Variants of an antibody Fv against a Sphingomonas YdaS/YdaT protein

The target is a YdaS/YdaT protein from Sphingomonas, the putative antitoxin of a toxin-antitoxin system.

Target sequence, possibly a single domain: MALEDHLESPLARAVRVTVGRQSGFARLIGRSQPYVHKLLQDGKRLPGEYVLTVEAATGVSKHDLRPDLYPREGAAPTGQDRPSDLVRAQ

Starting heavy and light variable domains: VH: QVQLVQSGAEVKKPGASVKVSCKASGYNFTISTIHWVRQAPGQGLEWMGRIFIPTGDTKYAPRLQDRVTMTRDTSTSTVYMELSSLRSEDTAVYYCARSITTPLLYWGQGTTVTVSS VL: DVVMTQSPLSLPVTLGQPASISCKSSQSLDDEFGDTYLNWFQQRPGQSPRRLIYEVSNRSSGVPDRFSGSGSGTDFTLKISRVEAEDVGVYYCMQDLQMPITFGQGTRLEIK

Here is the predicted structure of the unmutated complex.
Amino acid sequence: MALEDHLESPLARAVRVTVGRQSGFARLIGRSQPYVHKLLQDGKRLPGEYVLTVEAATGVSKHDLRPDLYPREGAAPTGQDRPSDLVRAQ
Amino acid sequence: QVQLVQSGAEVKKPGASVKVSCKASGYNFTISTIHWVRQAPGQGLEWMGRIFIPTGDTKYAPRLQDRVTMTRDTSTSTVYMELSSLRSEDTAVYYCARSITTPLLYWGQGTTVTVSS
Amino acid sequence: DVVMTQSPLSLPVTLGQPASISCKSSQSLDDEFGDTYLNWFQQRPGQSPRRLIYEVSNRSSGVPDRFSGSGSGTDFTLKISRVEAEDVGVYYCMQDLQMPITFGQGTRLEIK
């Protein structure tokens, strides 16, 4: 996990791959862009109520977004591909 | 294909309530916000409110907030909009529309509500 | 509430000629992060609205490239480079920076 300390967090990656980035991500989770900006600025994790929606839309695994809520089964992660054509390149 | 299919036309008297359904198919229902927009005959578009499906959180237009209620049933992938204390000026076509990451991309076919005495 | 004002309200156009629709907002639609919350919709006769453009200039999938949007702050323009018969309808601008979401009053495009 050392790669991520100077790279993007799972939340930041989810925002980056979302069409419209912060504004699009805010719409995805039903919140404002300032709310999303503050989560990123403060280094916070995505609140649990949005995790499944974000995973479904962006392909960023729930196990990465909130490992405390969605622990892996003690083995290497599998099945984390993005299902959505709603995610666009940046 | 993403579809939003709305319930059929309604005729109501002043003072009654109407409940319009919007059934979603062709996508993951847990991804989206559903908005309701109405259009009186010969008039423009008026936003009524929206419901965030994952949590059920709602926001309503201030002019309508005392009379409008939006709910969802995730087991049937259906959103409902209920407007109470109907007046003749509520005669309109009522649309549901979906926002995911960009606003109001998919629209239902519309439901005509006629309020007449 | 953010008031959205369109001009003209009626726009007769000759087939193959350009068309231009103006939309002005009562306050800036730019946010502090560089996004601008102005969108365009088309409503053909007897149909539901269809989104043409989001965030000023981004065409929705399937929208022909003869449609383009521009502007910033409070002043926005939708252009159709060559009007076709299928473009007949009413065009609305819409802001989603603030709730309530508000639409312009509409511009009726007709072939003369």

The site comprises helical residues from Gln22 to Ile29, including Ser23, Arg27 and Leu28, and the flanking loop residues Thr18, Val19, Gly20 and Gly30. It extends to helical patches at Gln33, Pro34 and His37 and at Tyr50, Thr53, Ala56 and Ala57. Antibody residues are marked heavy or light, and unmarked residues are the target's. Numbering is sequential along each chain.

Nothing here is measured: all structures and effects on binding are computed predictions. Each mutant is built on and compared with the incumbent, the best design up to that point.

The first mutant changes heavy asparagine 28 to arginine and light tyrosine 54 to alanine, and predicted binding moves downward. Heavy Asn28 only grazes Ala56, as the framework residue light Tyr54 does Val19. The mutant cannot be placed reliably on the target, and such marginal contacts do not explain the decline.

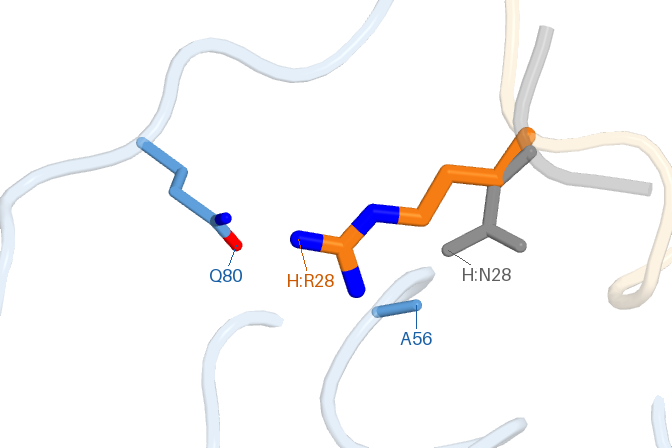
Heavy asparagine 28 to arginine near Ala56 and Gln80, with the old side chain gray, the new one orange and target residues blue. Only one of the repeated predictions is pictured each time, with dashes for its possible hydrogen bonds; a bond that most other predictions lack is treated as absent in the text.

Changing heavy threonine 101 to phenylalanine and heavy proline 103 to glutamine is modelled as a probable impairment. In the incumbent, heavy Thr101 rests against Thr18, Gly24 and Leu28 and makes a backbone hydrogen bond to Arg27, which heavy Pro103 also contacts. The mutant's position is uncertain. A phenyl ring may be too large here, or losing the proline may loosen CDR-H3.

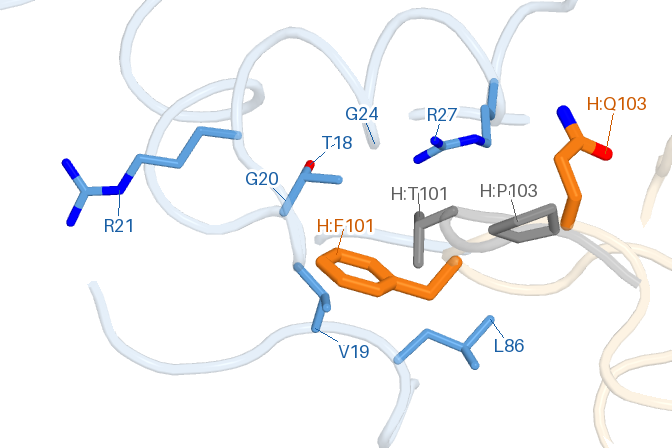
Heavy threonine 101 to phenylalanine and proline 103 to glutamine, overlaid on the earlier pose with Thr18, Gly24 and Arg27.

Light aspartate 35 to histidine with light glutamate 55 to arginine is predicted to be affinity-reducing. Light Asp35 touches Ser23 and hydrogen-bonds to Gln33, while light Glu55 hydrogen-bonds to Ser23 and forms a salt bridge with Arg27. No dependable complex emerges for the mutant, but a positive charge in place of an acid beside Arg27 is plausibly repulsive.

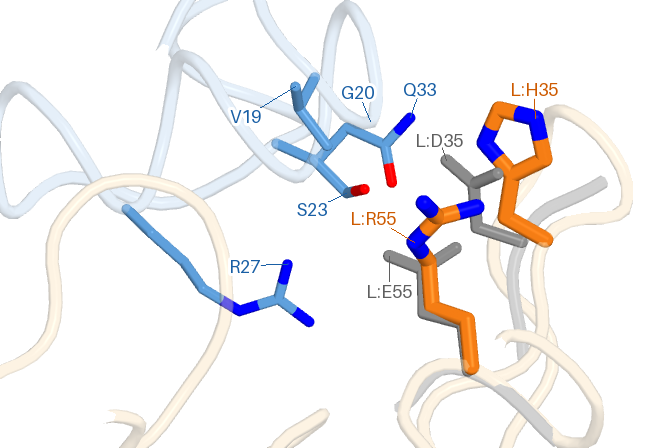
Light glutamate 55 to arginine and aspartate 35 to histidine, overlaid on the earlier pose with Ser23, Arg27 and Gln33.

Heavy isoleucine 31 to valine with light phenylalanine 33 to tyrosine gives a computed gain in affinity, and this mutant becomes the incumbent. The smaller heavy Val31 stays against Thr53 and Ala57 but gives up Ala56. Light Tyr33 covers Gln33, Pro34 and His37 just as the phenylalanine does. Its hydroxyl may suit this partly polar patch, although the contacts offer no clear cause for the gain.

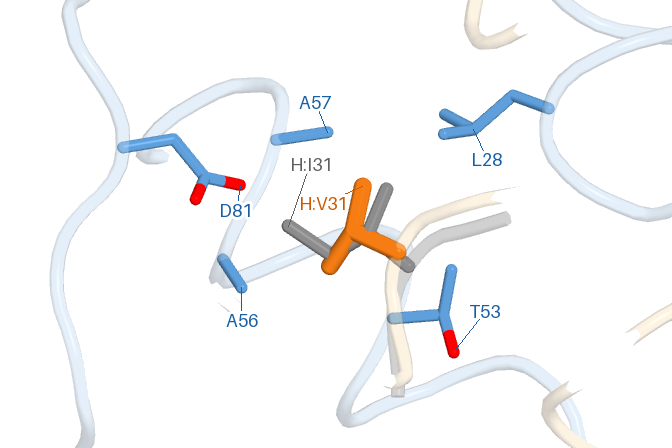
Heavy isoleucine 31 to valine, with Thr53, Ala56 and Ala57.

With heavy asparagine 28 to serine and light tyrosine 37 to phenylalanine, predicted binding moves sharply downward. Heavy Asn28 only brushes Ala56, whereas light Tyr37 lies against Ser23 and hydrogen-bonds to Gln33. Phenylalanine lacks the hydroxyl for that bond, a possible cause that cannot be checked because the mutant has no reliable placement.

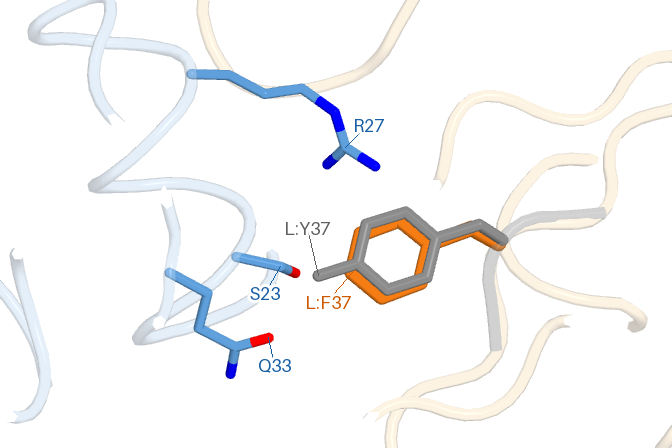
Light tyrosine 37 to phenylalanine, overlaid on the earlier pose with Ser23, Arg27 and Gln33.

Heavy valine 31 to phenylalanine with heavy threonine 101 to proline is modelled as a probable impairment, and a large one. Heavy Val31 sits on Thr53 and Ala57, and heavy Thr101 contacts Thr18 and Gly24 while its backbone bonds to Arg27. The new contacts are unresolved. Proline restricts the backbone and has no amide hydrogen, so it may distort CDR-H3, and the phenyl ring may crowd the target helix.

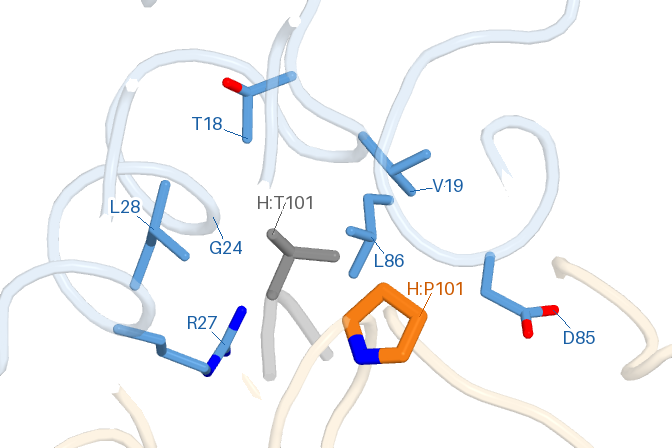
Heavy threonine 101 to proline, overlaid on the earlier pose with Thr18, Gly24 and Arg27.

Heavy phenylalanine 52 to histidine with heavy leucine 105 to aspartate is predicted to be strongly affinity-enhancing, and both changes are carried forward. In CDR-H2, heavy Phe52 lies against Ile29, Gly30 and Tyr50. Histidine loses Tyr50, keeps the others and adds hydrogen bonds to the backbone of Leu28 and Gly30, suggesting that a compact polar ring suits this exposed main chain. Heavy position 105 has no persistent target contact before or after, but could contribute indirectly.

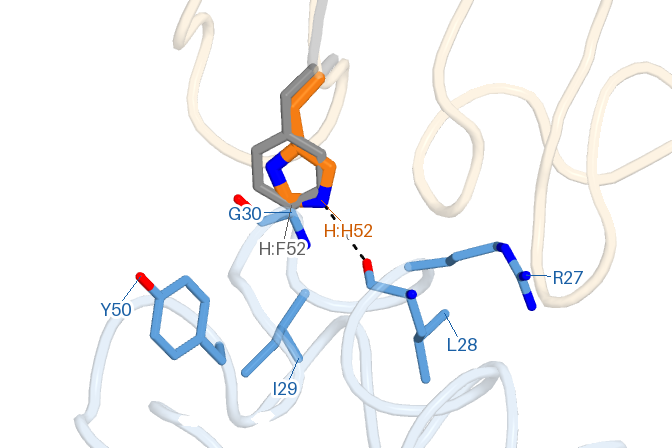
Heavy phenylalanine 52 to histidine, with Leu28, Ile29, Gly30 and Tyr50.

Heavy isoleucine 100 to threonine with heavy proline 103 to threonine gives a large computed loss in affinity. The backbone-to-backbone hydrogen bond between heavy Ile100 and Leu28 disappears, and heavy Thr103 only skims Arg27, where the proline fits closely. Heavy Val31 also shifts from Thr53 to Ala57. The original side chains may hold CDR-H3 in the shape its backbone needs to meet the target.

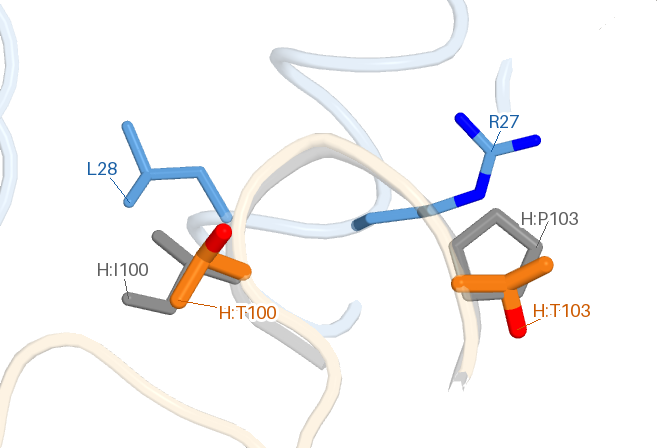
Heavy isoleucine 100 and proline 103, each changed to threonine, with Arg27 and Leu28.

Light aspartate 31 to glutamate with light glutamate 55 to lysine sends predicted binding steeply downward. Light position 31 trades its hydrogen bond to Gln33 for simple contact with Gln33 and Pro34, and light Tyr33 loses touch with Gln33. Light position 55 loses its hydrogen bond to Ser23, the lysine scarcely reaching Gly20 and Ser23. The lost bonds and reversed charge probably outweigh a new contact between heavy Ser99 and Arg27.

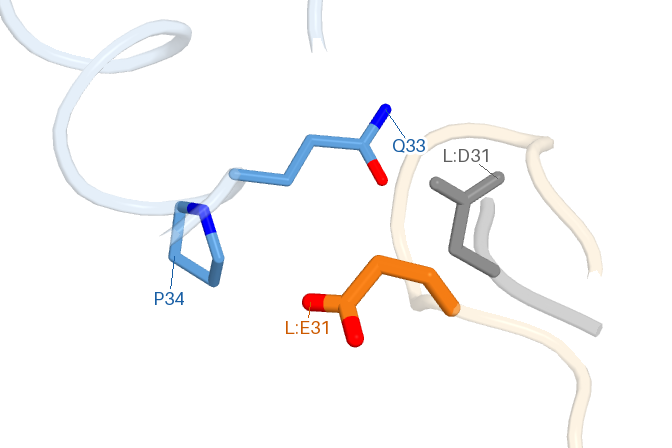
Light aspartate 31 to glutamate, with Gln33 and Pro34.

For light aspartate 35 to asparagine with light tyrosine 37 to glycine, the prediction is a probable impairment. Light Asn35 still touches Ser23 but lacks the hydrogen bond that the aspartate makes to it in this incumbent. Light Gly37 retains neither the tyrosine's contact with Ser23 nor its bond to Gln33. Either loss could weaken the hold of CDR-L1.

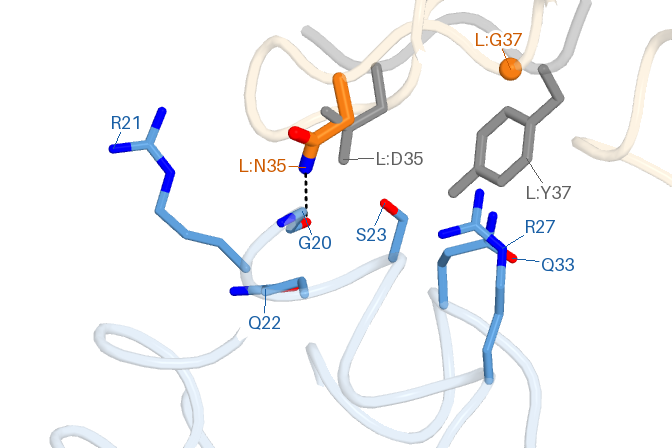
Light aspartate 35 to asparagine and tyrosine 37 to glycine, with Ser23, Arg27 and Gln33.

Heavy histidine 52 to tyrosine with light aspartate 31 to asparagine is modelled as strongly affinity-reducing. Heavy Tyr52 lies along Leu28, Ile29 and Gly30 and still bonds to the Leu28 backbone, but the bond to Gly30 moves to Ile29. Light Asn31 preserves the hydrogen bond to Gln33. The longer ring or the lost charge may matter, though the contacts hardly account for so large a drop.

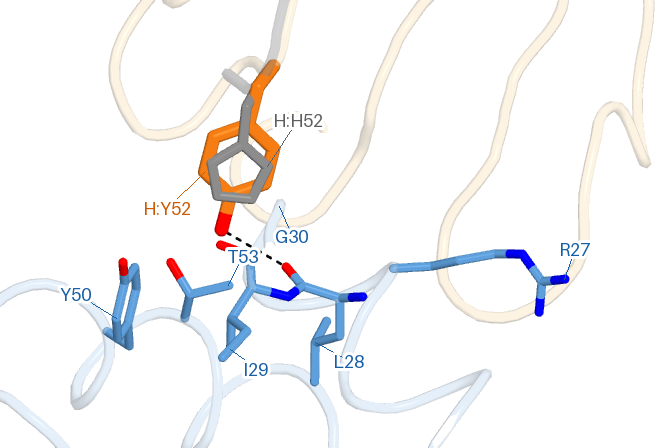
Heavy histidine 52 to tyrosine, with Leu28, Ile29 and Gly30.

Heavy serine 99 to glutamine with light methionine 99 to leucine yields a predicted gain in affinity and becomes the incumbent. Heavy Ser99 makes no lasting contact, whereas the longer glutamine reaches Arg27 and lies against it. That added contact is a plausible source of the gain. Light position 99 has no stable target contact in either form, but its effect cannot be separated.

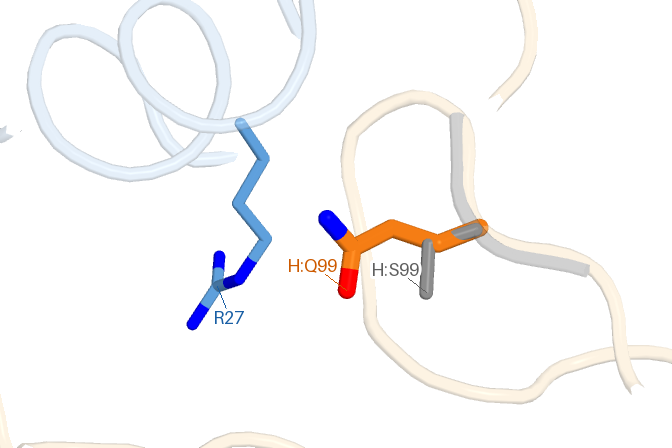
Heavy serine 99 to glutamine, with Arg27.

With heavy threonine 33 to glycine and light tyrosine 54 to leucine, expected binding falls sharply. Heavy Thr33 and light Tyr54 make only glancing contact with Arg27 and Val19, respectively, and the mutant has no trustworthy docked position. The contacts leave the result unexplained, although these residues may support the neighboring antibody loops.

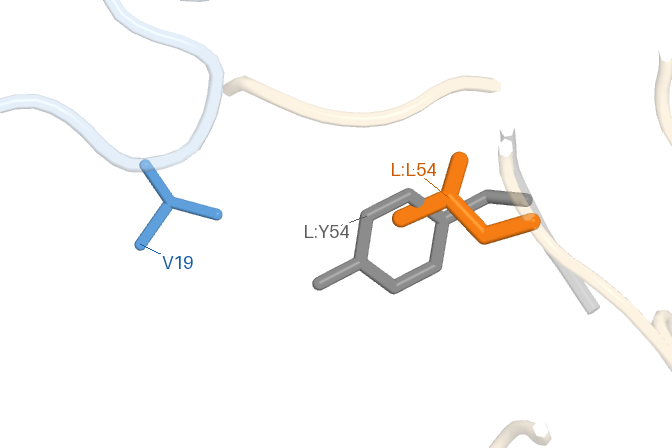
Light tyrosine 54 to leucine, with Val19.

Light aspartate 31 to arginine with light aspartate 35 to serine is modelled as a probable wash, so the incumbent stays. Light Arg31 rests on Pro34, where the aspartate only grazes Gln33. Light positions 35 and 37 both switch their hydrogen bonds from Gln33 to Ser23, and light Tyr33 leaves Gln33 and Pro34. The new contacts appear to offset those lost.

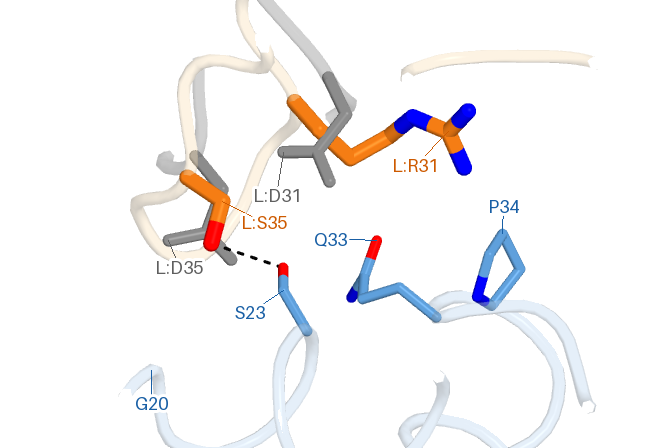
Light aspartate 35 to serine and aspartate 31 to arginine, with Ser23, Gln33 and Pro34.

Heavy histidine 52 to asparagine with light aspartate 35 to arginine is predicted to be strongly affinity-reducing. In the incumbent, heavy His52 bonds to the backbone of Leu28 and Gly30, and light Asp35 touches Ser23 and bonds to Gln33. The mutant's binding geometry is undetermined. Asparagine may not reproduce the ring's fit, and the arginine brings bulk and positive charge near Arg27.

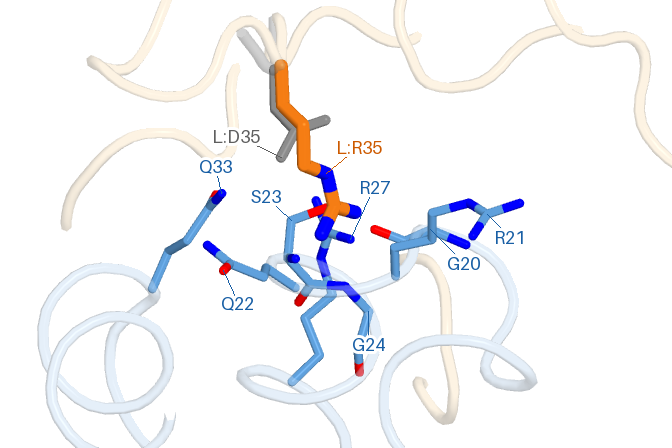
Light aspartate 35 to arginine, overlaid on the earlier pose with Ser23, Arg27 and Gln33.

Heavy threonine 55 to isoleucine with heavy glutamine 99 to aspartate gives a large computed loss in affinity. Heavy Ile55 lies against Glu49 and Tyr50, where threonine only brushes Tyr50, and heavy Asp99 keeps the Arg27 contact and adds a salt bridge. These added contacts do not explain the loss. One possibility is that shielding heavy Asp99 or the target's Glu49 from water costs more than the contacts return.

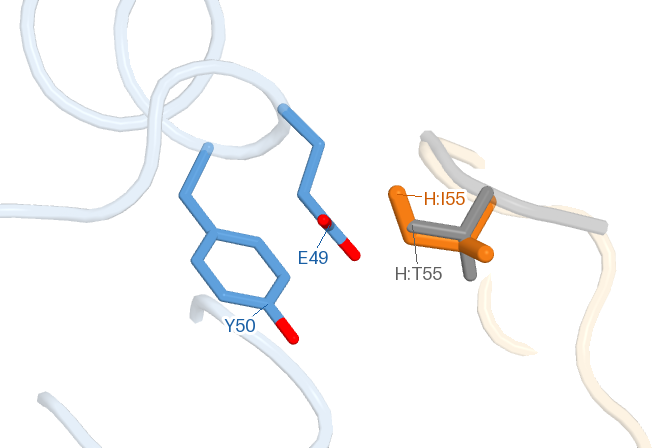
Heavy threonine 55 to isoleucine, with Glu49 and Tyr50.

Heavy glutamine 99 to methionine with heavy isoleucine 100 to tyrosine moves predicted binding far downward. Heavy Gln99 lies against Arg27 and heavy Ile100 pairs its backbone with that of Leu28, while the mutant settles into no reliable arrangement. The bulky tyrosine may disturb that pairing, or methionine may be a poorer neighbor for the charged Arg27.

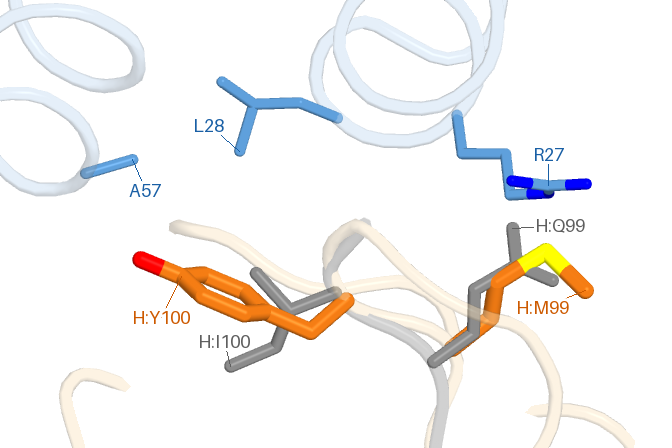
Heavy isoleucine 100 to tyrosine and glutamine 99 to methionine, overlaid on the earlier pose with Arg27, Leu28 and Ala57.

The best design of the series carries heavy isoleucine 31 to valine, phenylalanine 52 to histidine, serine 99 to glutamine and leucine 105 to aspartate, together with light phenylalanine 33 to tyrosine and methionine 99 to leucine. It is predicted to bind far better than the start, and its interface is modelled with moderate confidence.

Final sequences: VH: QVQLVQSGAEVKKPGASVKVSCKASGYNFTVSTIHWVRQAPGQGLEWMGRIHIPTGDTKYAPRLQDRVTMTRDTSTSTVYMELSSLRSEDTAVYYCARQITTPLDYWGQGTTVTVSS VL: DVVMTQSPLSLPVTLGQPASISCKSSQSLDDEYGDTYLNWFQQRPGQSPRRLIYEVSNRSSGVPDRFSGSGSGTDFTLKISRVEAEDVGVYYCMQDLQLPITFGQGTRLEIK

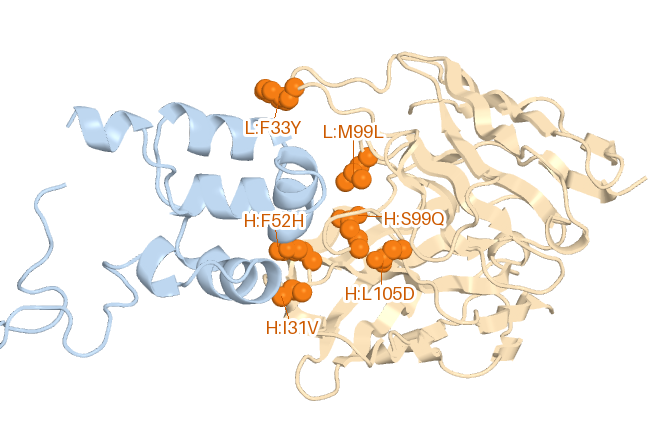
The final complex, with the target pale blue, the antibody pale orange and side chains that differ from the start as orange spheres.

Because every mutant pairs two changes, preferences at single positions are inferences. The predictions favor an antibody that surrounds Arg27 and hydrogen-bonds to the adjacent target backbone. Light Asp96 supplies the salt bridge, neutral heavy Gln99 and Pro103 lie against the arginine, and heavy Ile100 and Thr101 bond through their backbones to Leu28 and Arg27. At heavy position 52, the compact polar ring of histidine is favored over phenylalanine, tyrosine or asparagine. On one flank, small nonpolar heavy Val31 and Pro54 cover Thr53. On the other, light Tyr33 lays an aromatic ring over Gln33, Pro34 and His37, while light Asp35 and Tyr37 offer polar groups to Ser23 and Gln33. Serine is tolerated at light position 35 alongside light Arg31.

The predictions disfavor mutants that replace heavy Ile100, Thr101 or Pro103, put a positive charge at light position 35 or 55, or remove the hydroxyl of light Tyr37. They also favor keeping heavy Thr33 and light Tyr54 despite their slight contacts, and give no support to adding an acid at heavy position 99 simply because it can pair with Arg27.